Student: How can a nanobody grip a site where small and branched hydrophobic side chains lie among charged ones? It has to cover the greasy surface without stranding the charges. The target is an Hpt domain-containing protein from Spirochaetota.

Its sequence: MMLQFWTMNNPAYPFIENLDEVLERLGGNKALLMKLLGKFGTAYRESGAELIRLLREGQREEAYRLVHSIKGVSSNLGIGALYRSAIELEQKMKSGAYDPLLPETVAFCAELDVTLKYL

The starting nanobody: QVQLVESGGGLVQPGGSLRLSCAASGFTFSYSVMGWFRQDPGKEREFVAALMWNSGVTAYADSVKGRFTISRDNAKNTLYLQMNNPKPEDTAVYYCARYDVKTSVSGSRVYLYWGQGTQVTVSS

Modelled complex:
Amino acid sequence: MMLQFWTMNNPAYPFIENLDEVLERLGGNKALLMKLLGKFGTAYRESGAELIRLLREGQREEAYRLVHSIKGVSSNLGIGALYRSAIELEQKMKSGAYDPLLPETVAFCAELDVTLKYL
Amino acid sequence: QVQLVESGGGLVQPGGSLRLSCAASGFTFSYSVMGWFRQDPGKEREFVAALMWNSGVTAYADSVKGRFTISRDNAKNTLYLQMNNPKPEDTAVYYCARYDVKTSVSGSRVYLYWGQGTQVTVSS
């Protein structure tokens, strides 16, 4: 409750949850956080389209690794909604579901778009 | 906001063909998906085919691969299902469906939004 309220009151990066914890892990260094978010934006700008392409082409291992990578970075940077979406998609992939048009795949791509819009 | 209107259903003989249409509007999301589902009497709705609007990526149920083709007309905002070589087991109510993406501070979620359905009957 309080965490979501705090996150919603951070207009620069409303998608970061637990901002105090994220900053604490970075020694309170806001400039470093902004640099890491910039690197995230550069690294994953095209990843929604890439994921769809990989799944369409049957490149399951590469698709899984892409989702797994975004999950890890999202966790480290406090990008909670994207992190949870990545978990749900990763669970579907572990169960053998690699259809590019799964609702979980579309939701993940949508959430990635939302995150990138702020970067 | 989204209006889905199916048409084109009816009676068809095995080995014939039929084309279903679904009028739609309001595509503002890069990963918008539309598709076709069907429901046999007394059964759950089952997936038939889907298409991601911007990329053209498609998916088909195994039972219809090679016989049905999903396509779109961007100018008319219309989704099509071309049903070739239909079989009696393809008899069903066919529903147009759209992935409706809702985004909030808690995340993005996908919901299925349905049309009213159109009956397809494949006589023996």
């Amino acid at each position: 409750m309080m965490l979501q309220f705090w996150t919603m009151n951070n207009p620069a990066y409303p998608f970061i949850e637990n901002l105090d914890e994220v900053l604490e892990r970075l020694g309170g260094n806001k400039a470093l956080l902004m640099k890491l978010l910039g690197k995230f934006g550069t690294a994953y700008r095209e990843s929604g389209a890439e994921l769809i392409r990989l799944l369409r082409e049957g490149q399951r291992e590469e698709a899984y690794r892409l989702v797994h990578s975004i999950k890890g970075v999202s966790s480290n940077l406090g990008i909670g909604a994207l992190y949870r979406s990545a978990i749900e998609l990763e669970q579907k992939m572990k169960s053998g579901a690699y259809d590019p048009l799964l609702p979980e795949t579309v939701a993940f791509c949508a959430e990635l778009d939302v995150t990138l819009k702020y970067l | 906001q989204v209006q889905l209107v199916e048409s084109g259903g009816g009676l068809v003989q095995p080995g014939g063909s039929l084309r279903l249409s679904c009028a739609a509007s309001g595509f503002t999301f890069s990963y918008s998906v539309m598709g076709w589902f069907r429901q046999d009497p007394g059964k759950e709705r089952e997936f038939v085919a889907a298409l991601m609007w911007n990329s053209g990526v498609t998916a088909y149920a195994d039972s219809v691969k090679g016989r049905f083709t999903i396509s779109r007309d961007n100018a008319k905002n219309t989704l099509y299902l071309q049903m070739n070589n239909p079989k009696p087991e393809d008899t069903a109510v066919y529903y147009c469906a759209r992935y409706d993406v809702k985004t909030s501070v808690s995340g993005s979620r996908v919901y299925l939004y349905w049309g009213q359905g159109t009956q397809v009957t494949v006589s023996s």

Tutor: The structures and binding changes here are computed, not measured. Numbering is sequential along each chain, rather than by an antibody scheme. Each design is made from, and compared with, the best so far, called the reference.

Student: Does A59Y leave binding better or worse?

Tutor: Far worse, by prediction. A59 in CDR2 rests against target L101. Tyrosine may be too bulky there, though the design has no reliable pose to show this.

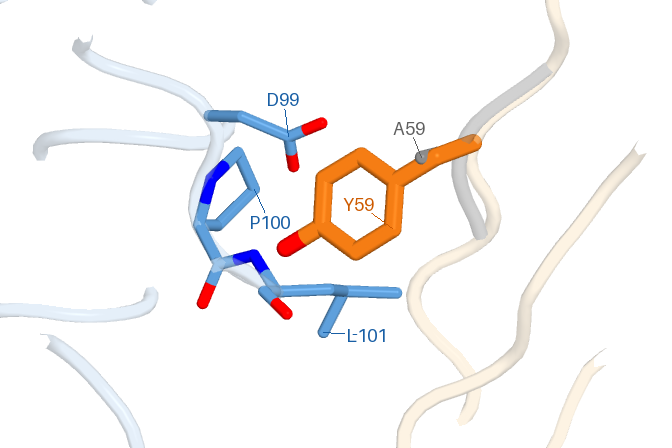
A59Y overlaid on the earlier pose, with the old side chain gray, the new one orange, and target D99, P100 and L101 blue. Only one of the repeated predictions is pictured each time, with dashes for its possible hydrogen bonds; some don't hold up in repeat predictions, and the text doesn't count them.

Student: Would F29G help or hurt?

Tutor: It is predicted to hurt. F29 in CDR1 lies against target A110. Glycine removes the ring and may loosen the loop, but the new pose is uncertain.

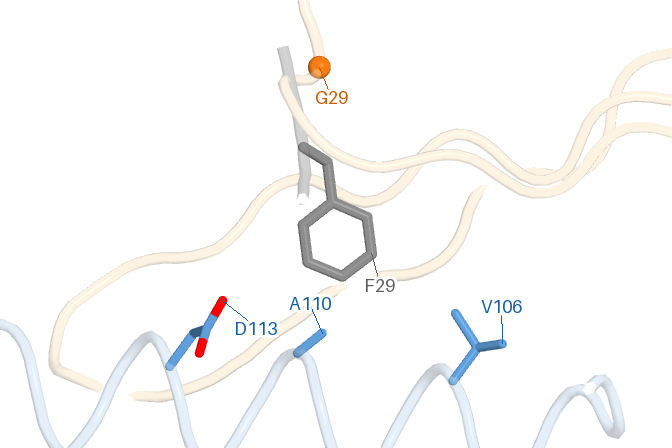
F29G overlaid on the earlier pose, with target V106, A110 and D113.

Student: With Y99L, should we expect improvement?

Tutor: No, expect a decline. Y99 in CDR3 hydrogen-bonds to the backbone of target L101 and contacts target L101, P103 and V106. Leucine's side chain cannot make that bond, a plausible cost, though no dependable pose emerges.

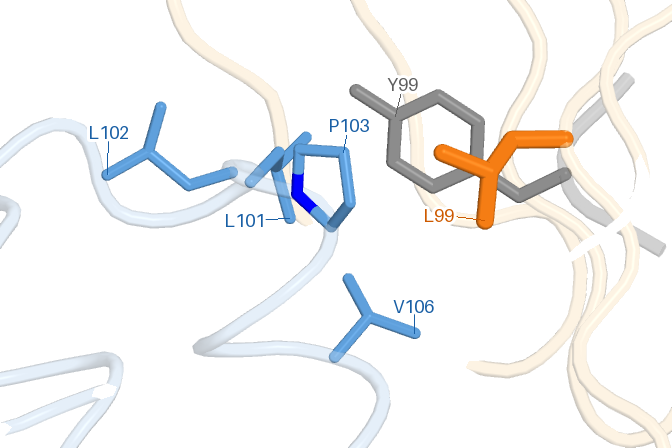
Y99L with target L101, L102, P103 and V106.

Student: What is the expected outcome of F29V?

Tutor: Likely comparable to the reference, which stays. Valine gives up the contact with target A110. Elsewhere, binder F37 meets target P103, and binder D62 forms a salt bridge with target R60 but nears the like-charged target D99. The ring thus seems dispensable, and glycine's trouble may be flexibility.

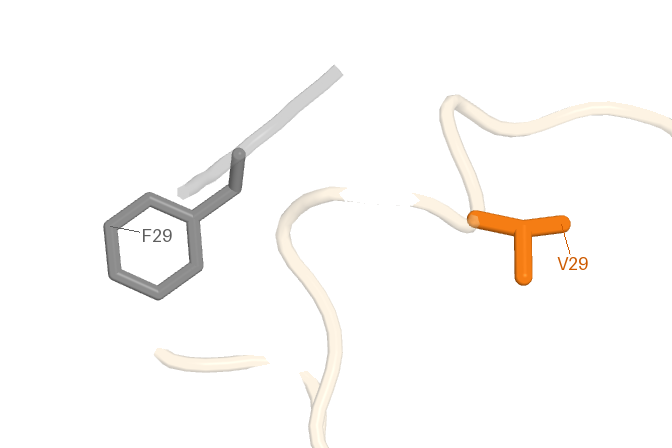
F29V, with the old binder overlaid on the new pose.

Student: How should S106G rank?

Tutor: Below the reference in predicted binding. S106 in CDR3 only grazes target A81 and R84, yet glycine leaves the pose unresolved. A floppier loop could be responsible.

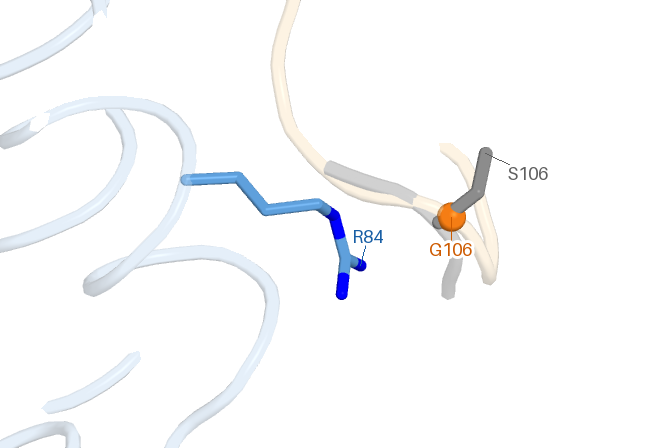
S106G with target R84.

Student: How would binding shift with G107A?

Tutor: It is predicted to strengthen, so this becomes the reference. Both residues merely brush target A81 and E111, but binder D62 gains the salt bridge to target R60, and binder L112 settles against target P103. Alanine restricts the backbone and may steady CDR3.

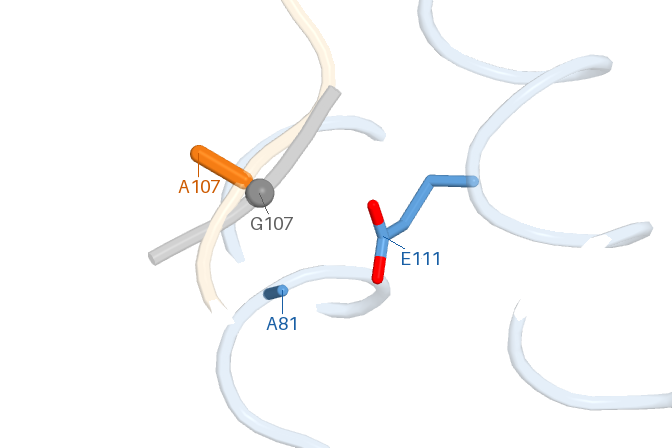
G107A with target A81 and E111.

Student: Is binding better or worse once L51G is added?

Tutor: Better, as modelled, and the reference now carries both mutations. L51 in CDR2 has no lasting target contact, whereas glycine lightly touches target L101, and binder V57 regains its starting contact with target R56. Removing bulk may let CDR2 sit closer.

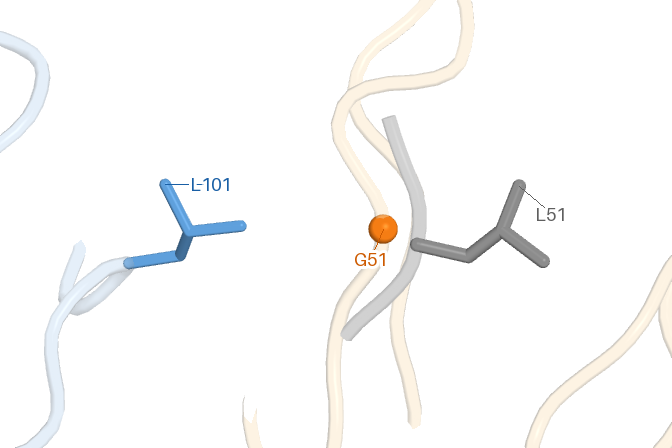
L51G with target L101.

Student: Does L112M help or hurt?

Tutor: It hurts predicted binding. Leucine sits against target P103, which methionine only skims. Binder Y31 gains contacts with target V106, A110 and D113, but binder S108 loses its packing against target A110 and E111 and its backbone hydrogen bond to the latter. Branched leucine may seat CDR3 better.

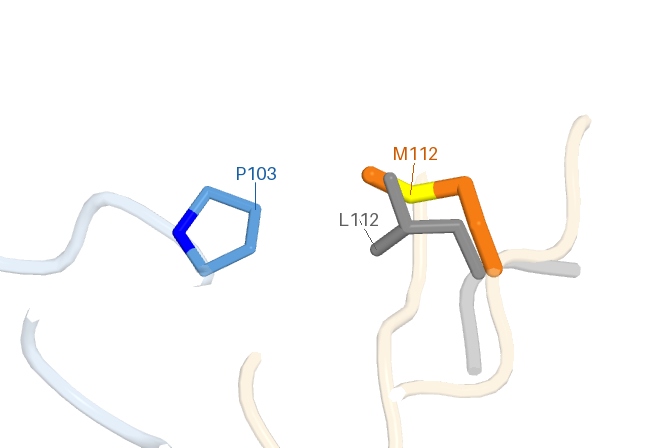
L112M with target P103.

Student: Should we expect S104H to improve the binder?

Tutor: No, expect a large decline. Serine and histidine alike only graze target E111 and V114, but binder S106 loses the backbone hydrogen bond it makes to target R84 in the reference. The ring may distort CDR3.

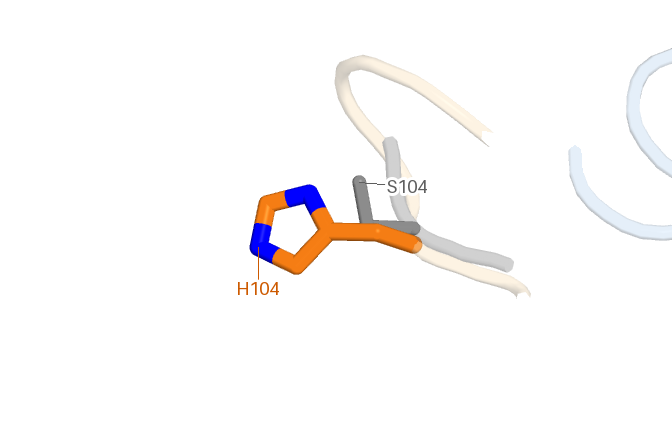
S104H, with no target residue close enough to draw.

Student: What outcome is expected for S108T?

Tutor: Likely much impaired. S108 nestles against target A110 and E111, hydrogen-bonding to that glutamate through both backbone and side chain. Threonine holds no stable contact, the pose shifts, and binder T58 loses its backbone bond to target R56. The hydroxyl remains, so the extra methyl probably doesn't fit.

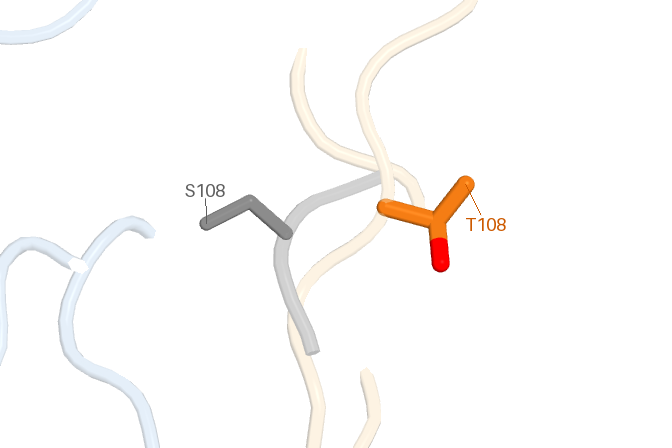
S108T, with the old binder overlaid on the new pose.

Student: Where does S104G rank?

Tutor: Far below the reference, by prediction. Serine's light touch on target E111 and V114 gives way to an uncertain pose. Bulk cannot explain this one, so serine may help shape the loop.

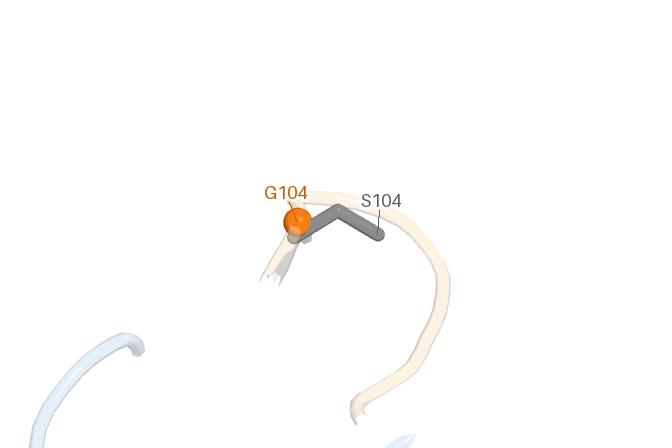
A close-up of S104G in the binder.

Student: How would Y99P shift binding?

Tutor: It is expected to weaken greatly. Proline cannot supply tyrosine's bond to target L101 or its broad ring against target P103 and V106, and it may strain CDR3. That is inference, since no trustworthy pose results.

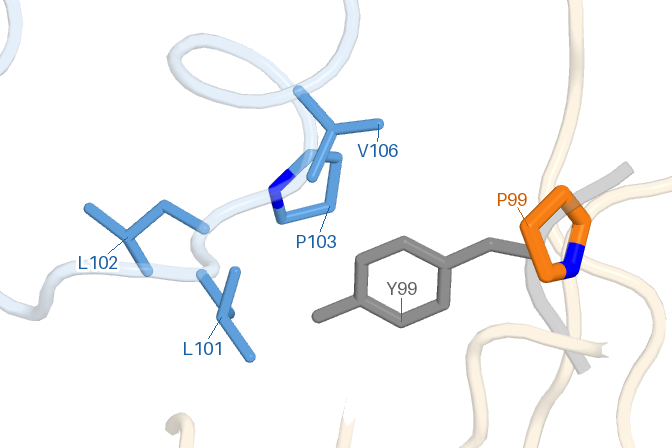
Y99P overlaid on the earlier pose, with target L101, L102, P103 and V106.

Student: Is S106Y better or worse than the reference?

Tutor: Better in predicted binding, and it joins G107A and L51G in the reference. Tyrosine keeps serine's backbone hydrogen bond to target R84, so the contacts don't explain the gain.

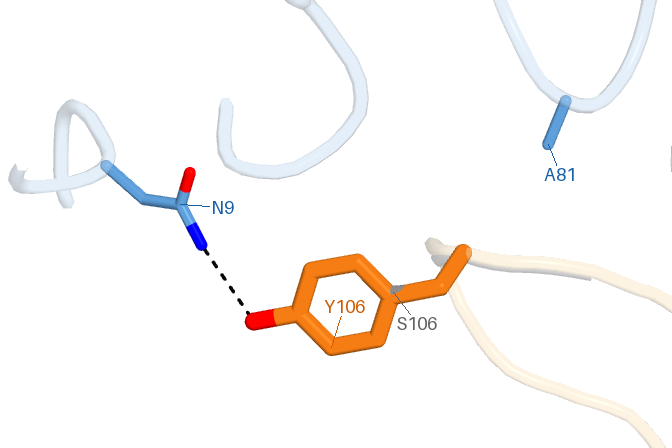
S106Y with target N9 and A81.

Student: Would R109E help or hurt?

Tutor: It is predicted to hurt badly. Neither residue has a persistent target contact at this CDR3 position. Binder T103 gains contact with target A110, while binder K65 loses its bond to the backbone of target R56. Reversing the charge may be unfavorable near the target's acidic residues.

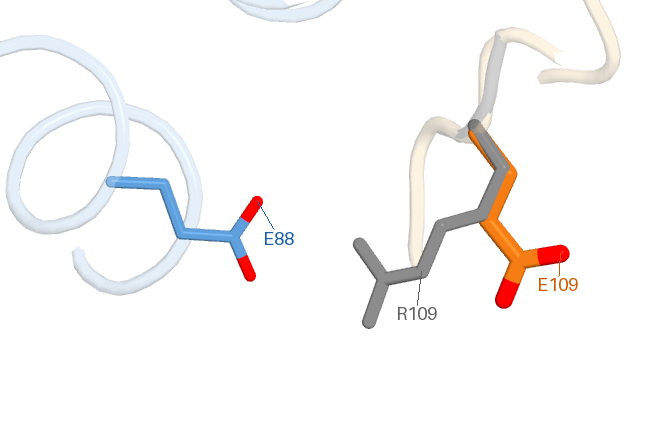
R109E with target E88.

Student: If we introduce S104Y, should we expect improvement?

Tutor: No, expect a steep decline. Tyrosine loses serine's slight contact with target E111 and V114. Binder F37, Y99 and V105 gain contacts with target P103, L102 and Y118, respectively, but binder K65, T103 and V105 lose theirs with target R56, V114 and F15. Again, loop shape may depend on serine.

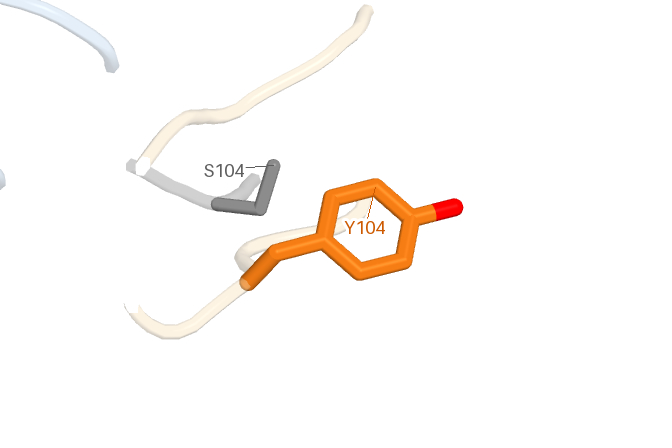
A close-up of S104Y in the binder.

Student: Which design is best overall?

Tutor: The one carrying L51G, S106Y and G107A, with a confidently modelled interface and far better predicted binding than the start.

Its sequence: QVQLVESGGGLVQPGGSLRLSCAASGFTFSYSVMGWFRQDPGKEREFVAAGMWNSGVTAYADSVKGRFTISRDNAKNTLYLQMNNPKPEDTAVYYCARYDVKTSVYASRVYLYWGQGTQVTVSS

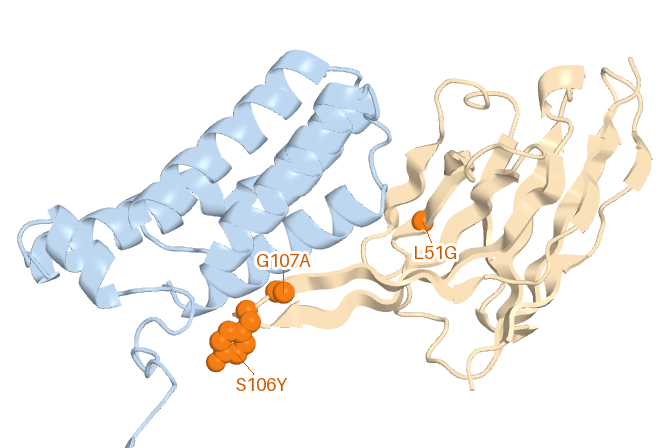
The final complex, with the target pale blue, the binder pale orange, and L51G, S106Y and G107A as orange spheres.

Student: So what does this target want from a binder?

Tutor: The predictions favor close hydrophobic cover with well-placed polar bonds. Binder F47, A50, M52 and a small A59 surround target L101, while binder Y99 bonds to that leucine's backbone. Binder Y99, V110 and L112 cover the patch around target P103. Binder T103 meets target V114, and binder V105 meets target P14, F15 and Y118.

Among the charges, target E111 takes a compact serine at binder 108, target R60 pairs with binder D62, and target R56 and R84 bond to the binder's backbone at 58 and 106.

Binder positions with little side-chain contact matter too: the predictions favor glycine at 51, serine at 104, tyrosine at 106 and alanine at 107. They disfavor glycine at 29, 104 or 106, rings at 59 or 104, leucine or proline at 99, threonine at 108, glutamate at 109 and methionine at 112.